# Side-chain swaps in a nanobody against a MarR family regulator

The starting design is a 123-residue nanobody (VHH) that the model cannot place with confidence on its target, a MarR family transcriptional regulator. All structures and binding outcomes here are computed from a model's view of the interface, not measured.

Target sequence: MIVLSKRERETLREISKWSCFYAHWQPKTRAKLEKMNLVANVEPEGKAENYQLTKKGRELLKQLTDAGAYS

Starting nanobody: DVQLVESGGGLVQPGGSLRLSCAASGFTSRIKAMSWFRQAPGKEREFIGAISWSDGSIYYADSEKGRFTISRDNSKNTLYLQMNSLRPEDTAVYYCAAVARRSSYSRGYTDYWGQGTLVTVSS

Co-folded model of the target and the binder:
Amino acid sequence: MIVLSKRERETLREISKWSCFYAHWQPKTRAKLEKMNLVANVEPEGKAENYQLTKKGRELLKQLTDAGAYS
Amino acid sequence: DVQLVESGGGLVQPGGSLRLSCAASGFTSRIKAMSWFRQAPGKEREFIGAISWSDGSIYYADSEKGRFTISRDNSKNTLYLQMNSLRPEDTAVYYCAAVARRSSYSRGYTDYWGQGTLVTVSS
């Protein structure tokens, strides 16, 4: 079971809201989420690394939302 | 491409305020987001916040304590950073950045950066 800190939960949701979320905006928390395979760079050919939720990340976001973690 | 020019930096006393501006020119229709960063001497560059160029939504770094406000003008070509209650630790070079598509047919986005404007907070 993945357990996220408050900062990690909030960053996961924030990344889901943006059409672009660049690596240097939240570099430490984004890197932690990436290591958990919850987010990934979806534009490897660009100079600006753009992060979006993976399928695993979207599933976890739904589980957290359904559980009331963002209320 | 996109050119960014910051202005408004200077020397200010603790407790003071400054308003920084960033004028964007060139292919500004390609901009997706604009942001403010700062870099203090001997420290890594620090994200302050970003604004969506399409709908105006603003995201502030978690470390931001509510003293700084990001805004843009009605023309959408100028980004502002209002800094209040300034402290010596706010001394840094402040950078404006834009993320934009390189062209309509290119995959991916790239950064554009201004040269920075120095803010010194000292009595």

Numbering runs sequentially along each chain, not by an antibody scheme. Every swap is in the binder, and each mutant is built on and compared with the running best.

## 1. p.Tyr59Asn

The CDR2 swap p.Tyr59Asn leaves predicted binding essentially unchanged, and the starting design remains the running best. A small amide replaces an aromatic ring, but neither version docks reliably enough to show contacts.

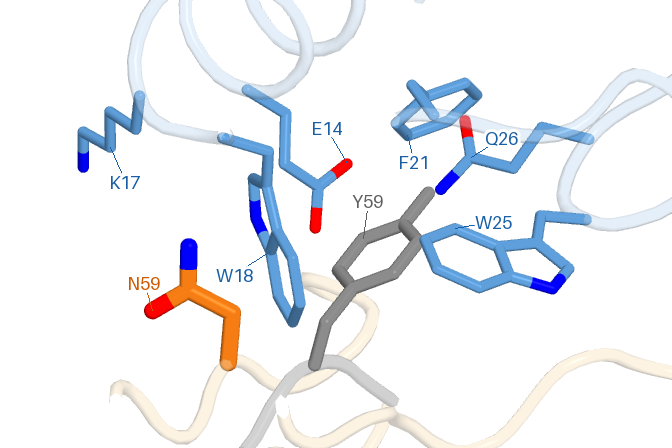
The p.Tyr59Asn swap near target Trp18, Phe21 and Trp25, with the old side chain gray, the new one orange and target residues blue. The close-ups each come from a single predicted structure, whose polar contacts are dashed; some don't hold up in repeat predictions, and the text doesn't count them.

## 2. p.Tyr59Arg and p.Thr110Ile

Pairing p.Tyr59Arg in CDR2 with p.Thr110Ile in CDR3 reduces predicted binding, and both are dropped. One adds a positive charge and the other removes a hydroxyl. Placement is still uncertain, and their effects cannot be separated.

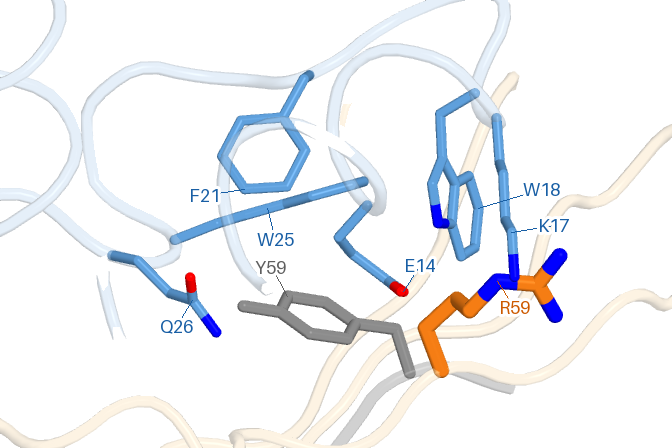
The p.Tyr59Arg swap with target Glu14, Lys17, Trp18 and Trp25.

## 3. p.Ser35Arg

With p.Ser35Arg in CDR1, the nanobody is less likely to bind, by the model, so serine stays. Arginine may be too bulky, though there are no dependable contacts to check.

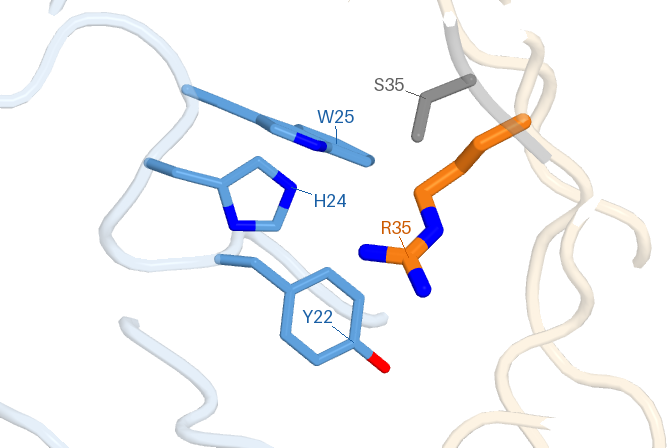
The p.Ser35Arg swap beside target Tyr22, His24 and Trp25.

## 4. p.Tyr109Leu

The CDR3 swap p.Tyr109Leu improves predicted binding, and this mutant becomes the running best. The previously unplaced nanobody now has a defined position. Its Leu109 rests against target Glu43 and Asn50 and makes backbone-to-backbone hydrogen bonds with target Lys47 and Ala48. Leucine probably fits this loop better than the larger tyrosine, letting the main chains meet.

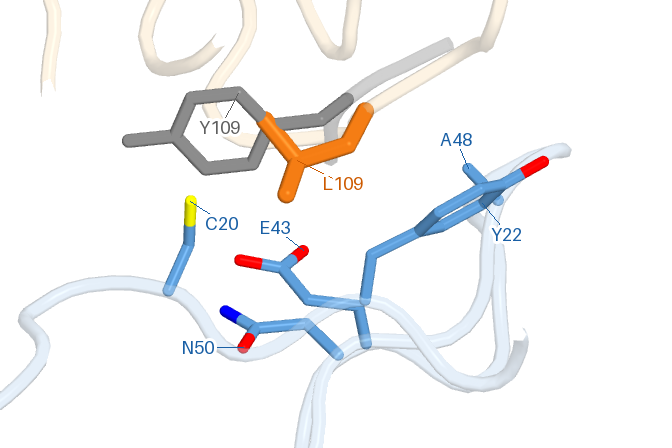
The p.Tyr109Leu swap among target Cys20, Tyr22, Glu43, Ala48 and Asn50.

## 5. p.Asp111Trp

Also in CDR3, p.Asp111Trp is predicted to destabilize the complex severely and is discarded. Binder Asp111 hydrogen-bonds to target Tyr22 and lies against both that ring and target Ala48. With tryptophan, the model no longer settles on a placement. Losing a compact hydrogen-bond acceptor and adding bulk may both contribute.

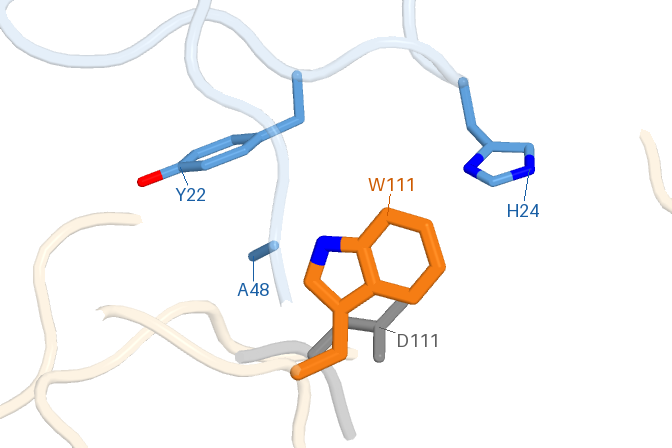
The p.Asp111Trp swap with target Tyr22, His24 and Ala48.

## 6. p.Ser52Asn

The CDR2 swap p.Ser52Asn makes binding more likely, by the model, and is carried forward. Both serine and asparagine sit against target Trp18, while binder Lys32 gains a contact with target Cys20. The longer, still neutral amide may cover the indole ring better and help seat the neighboring CDR1.

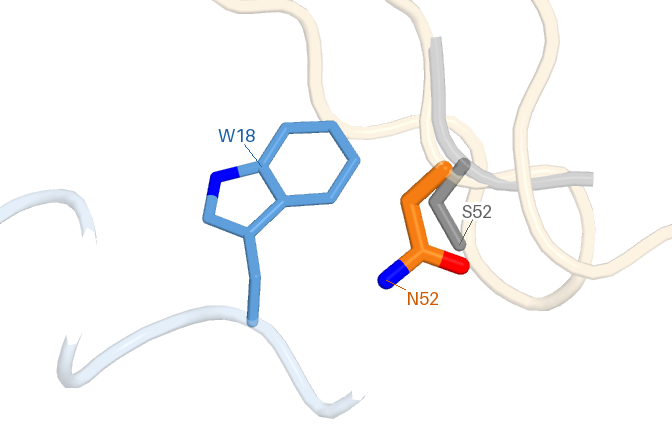
The p.Ser52Asn swap next to target Trp18.

## 7. p.Lys32Leu

In CDR1, p.Lys32Leu is predicted to stabilize the complex and joins the running best. Leucine keeps lysine's contact with target Cys20, and binder Leu109 now also presses against target Ala48. Cysteine is fairly nonpolar, so leucine plausibly suits it by offering a hydrocarbon surface with no charge to keep solvated.

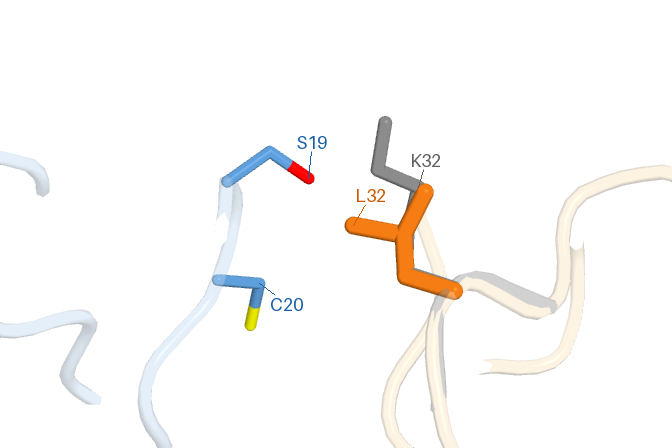
The p.Lys32Leu swap with target Ser19 and Cys20.

## 8. p.Leu32Val

At the same position, p.Leu32Val sharply reduces predicted binding, so leucine is retained. Where leucine leans on target Cys20, valine only grazes it and the adjacent Ser19. Binder Leu109 also loses its packing against target Ala48. Nonpolar character alone appears insufficient without leucine's reach.

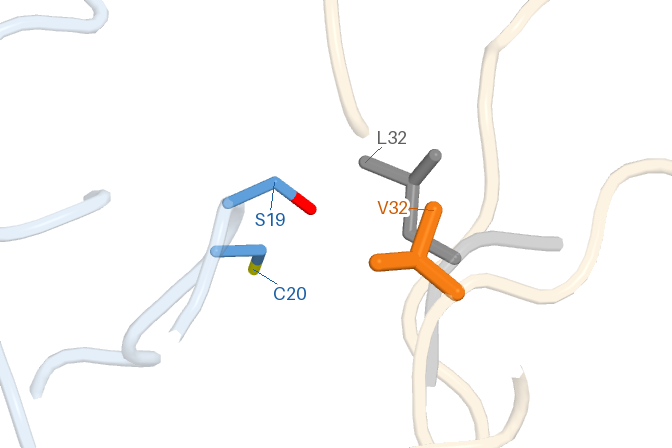
The p.Leu32Val swap beside target Ser19 and Cys20.

## 9. p.Ser35Pro

The CDR1 mutant p.Ser35Pro is far less likely to bind, by the model, and is set aside. In the running best, Ser35 hydrogen-bonds to target Trp25, whereas the mutant has no reliable docking position. Proline lacks both the hydroxyl and a backbone NH, so it may distort the local strand as well as break that bond.

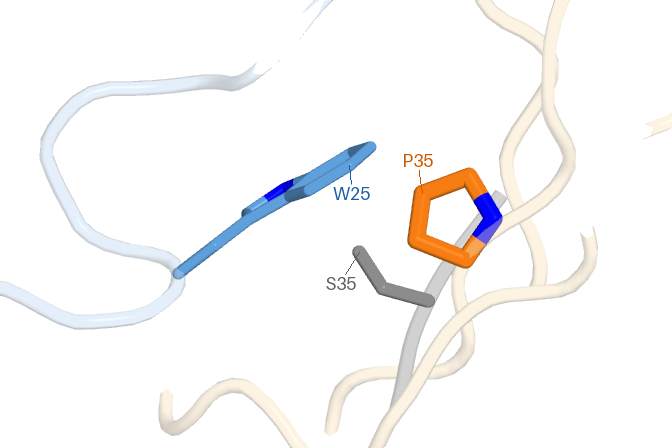
The p.Ser35Pro swap next to target Trp25.

## 10. p.Leu109Asn

With p.Leu109Asn in CDR3, predicted binding is greatly reduced, and leucine stays. Asparagine hydrogen-bonds to target Glu43 and the Ala48 backbone and keeps the main-chain bond to target Lys47, but leucine's packing on this loop disappears.

New contacts form elsewhere, including a salt bridge from binder Glu44 to target Lys28. However, binder Leu32, Ser35 and Phe37 lose their respective contacts with target Cys20, Trp25 and Tyr22. The added polar bonds apparently cannot make up for the lost fit.

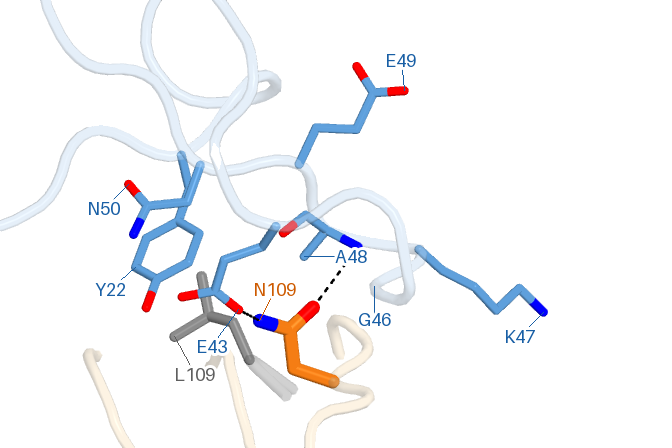
The p.Leu109Asn swap with target Glu43, Lys47, Ala48 and Asn50.

## 11. p.Tyr59Ile

The CDR2 swap p.Tyr59Ile is predicted to destabilize the complex strongly and is not kept. Binder Tyr59 nestles among target Glu14, Trp18, Phe21, Trp25 and Gln26, hydrogen-bonding to the last. Isoleucine keeps all these neighbors except Gln26, but the nanobody shifts, and its Leu32, Ser35 and Phe37 lose the same contacts as in mutant 10.

Tyrosine's ring and hydroxyl probably help set the orientation. Its removal in mutant 1 may have mattered little because that design had no settled interface to lose.

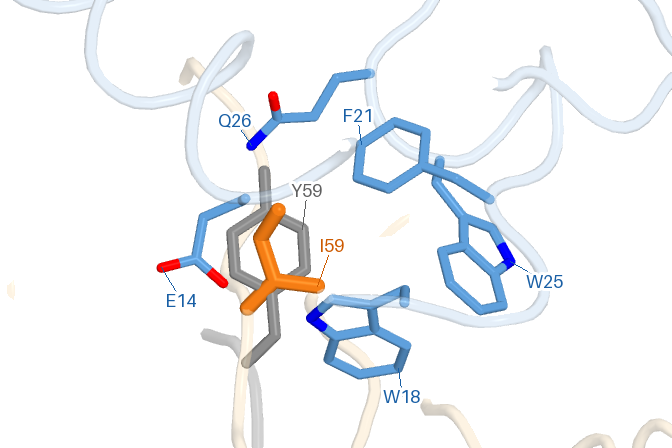
The p.Tyr59Ile swap among target Glu14, Trp18, Phe21, Trp25 and Gln26.

## 12. p.Asn52Asp

After p.Asn52Asp in CDR2, predicted binding falls steeply, so asparagine remains. Aspartate trades packing against target Trp18 for a hydrogen bond to target Ser19. Binder Ser35 and Tyr59 lose contacts with target Trp25, as does binder Phe37 with target Tyr22. The two side chains are similar in size, which suggests that a negative charge is poorly tolerated against the indole.

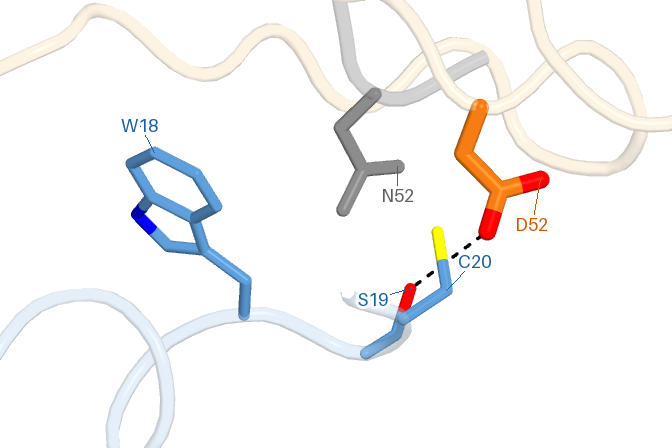
The p.Asn52Asp swap with target Trp18, Ser19 and Cys20.

## 13. p.Ser35Tyr and p.Leu109Gln

Together, p.Ser35Tyr in CDR1 and p.Leu109Gln in CDR3 make binding much less likely, by the model, and neither is retained. Binder Tyr35 lies against target His24 and Trp25 but lacks serine's hydrogen bond. Binder Gln109 merely brushes the target, without leucine's main-chain bonds. Binder Leu32, Ala33 and Phe37 also lose packing, although its Ala50 and Asp62 gain contacts. Either swap could be responsible, or both.

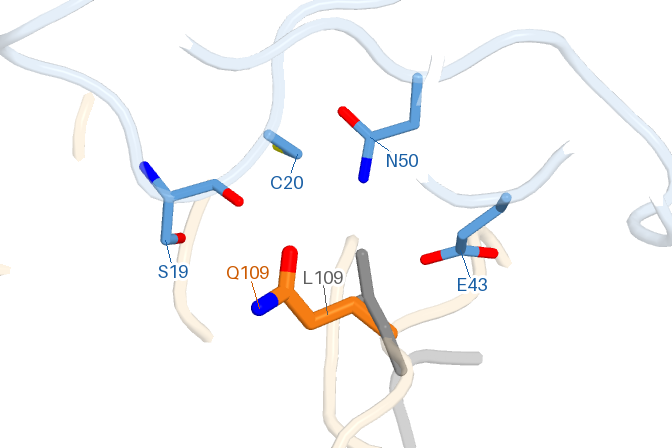
The p.Leu109Gln swap near target Ser19, Cys20, Glu43 and Asn50, with the old binder overlaid on the new pose.

## 14. p.Ile58Thr and p.Arg107Ser

Combining p.Ile58Thr in CDR2 with p.Arg107Ser in CDR3 improves predicted binding, and both enter the running best. Binder Ile58 has no consistent target contact, while threonine skims target Glu14 and Trp18. Binder Arg107 lightly touches target Val42 and Glu43, and serine only the latter. These faint contacts do not explain the gain, and neither swap can be credited alone.

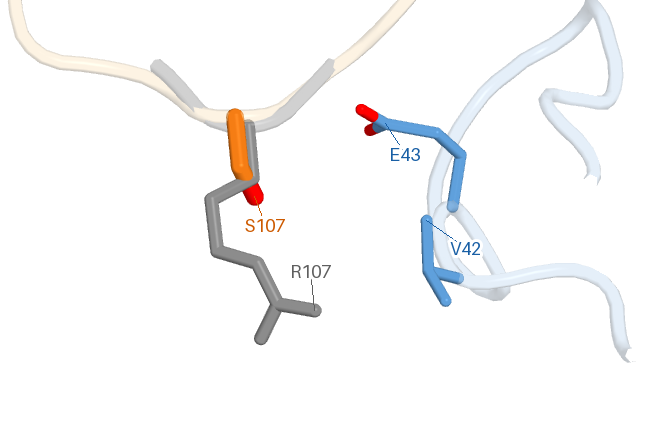
The p.Arg107Ser swap beside target Val42 and Glu43.

## 15. p.Ser57Gly

With p.Ser57Gly in CDR2, predicted binding is about the same, and the running best keeps serine. Both residues make only glancing contact with target Trp18, so the hydroxyl seems to contribute little.

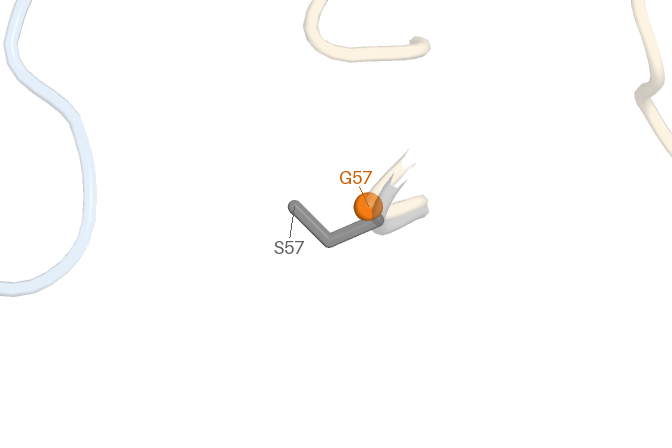
The p.Ser57Gly swap, with no target residue near enough to draw.

## 16. p.Ser35Glu and p.Ala50Phe

The pair p.Ser35Glu in CDR1 and p.Ala50Phe in CDR2 is predicted to destabilize the complex greatly and is rejected. Both original residues sit against target Trp25. Glutamate hydrogen-bonds to target His24 and Trp25, and phenylalanine still meets that tryptophan, but the nanobody moves.

Despite gains such as a salt bridge from binder Asp55 to target Lys17, binder Leu32 leaves target Cys20, and binder Phe37 leaves target Tyr22 and Trp25. One or both larger side chains probably crowd the space around the tryptophan.

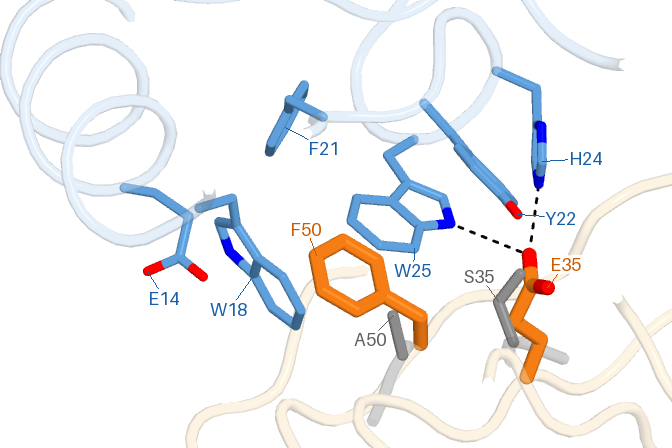
The p.Ala50Phe and p.Ser35Glu swaps with target Trp18, Tyr22, His24 and Trp25.

## The final design and what the target favors

The best design overall is mutant 14, which carries p.Lys32Leu, p.Ser52Asn, p.Ile58Thr, p.Arg107Ser and p.Tyr109Leu. By the model, it is far more likely to bind than the starting design, and its interface is predicted with confidence.

Final nanobody: DVQLVESGGGLVQPGGSLRLSCAASGFTSRILAMSWFRQAPGKEREFIGAINWSDGSTYYADSEKGRFTISRDNSKNTLYLQMNSLRPEDTAVYYCAAVARRSSYSSGLTDYWGQGTLVTVSS

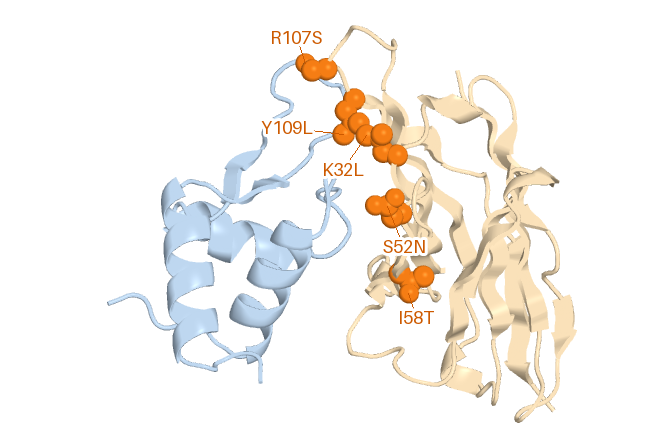
The whole final complex, with the target pale blue, the binder pale orange and side chains that differ from the start as orange spheres.

The modelled site consists mostly of loops and is rich in aromatic residues. Around target Trp25, the predictions favor a small hydrogen-bonding serine at binder position 35, set among binder Ala33, Ala50 and the framework residues Phe37 and Phe47. They favor tyrosine at binder position 59 to span target Trp18, Phe21 and Trp25 and bond to Gln26, and neutral asparagine at binder position 52 against target Trp18.

Leucine is the preferred residue of those tried at binder positions 32 and 109, where it reaches target Cys20 and, from 109, the loop between target Glu43 and Asn50. Binder Asp111 supplies a compact hydrogen-bonding partner for target Tyr22, supported by binder Val99 and Trp113. Salt bridges join binder Asp62 to target Arg7 and binder Arg101 to target Glu43, though no swap tests them.

The predictions argue against bulk or proline at binder position 35, a shortened side chain at 32, negative charge at 52, isoleucine at 59, tyrosine or a polar amide at 109, and tryptophan at 111. They also disfavor new polar bonds that come at the expense of the fit against target Cys20, Tyr22 and Trp25.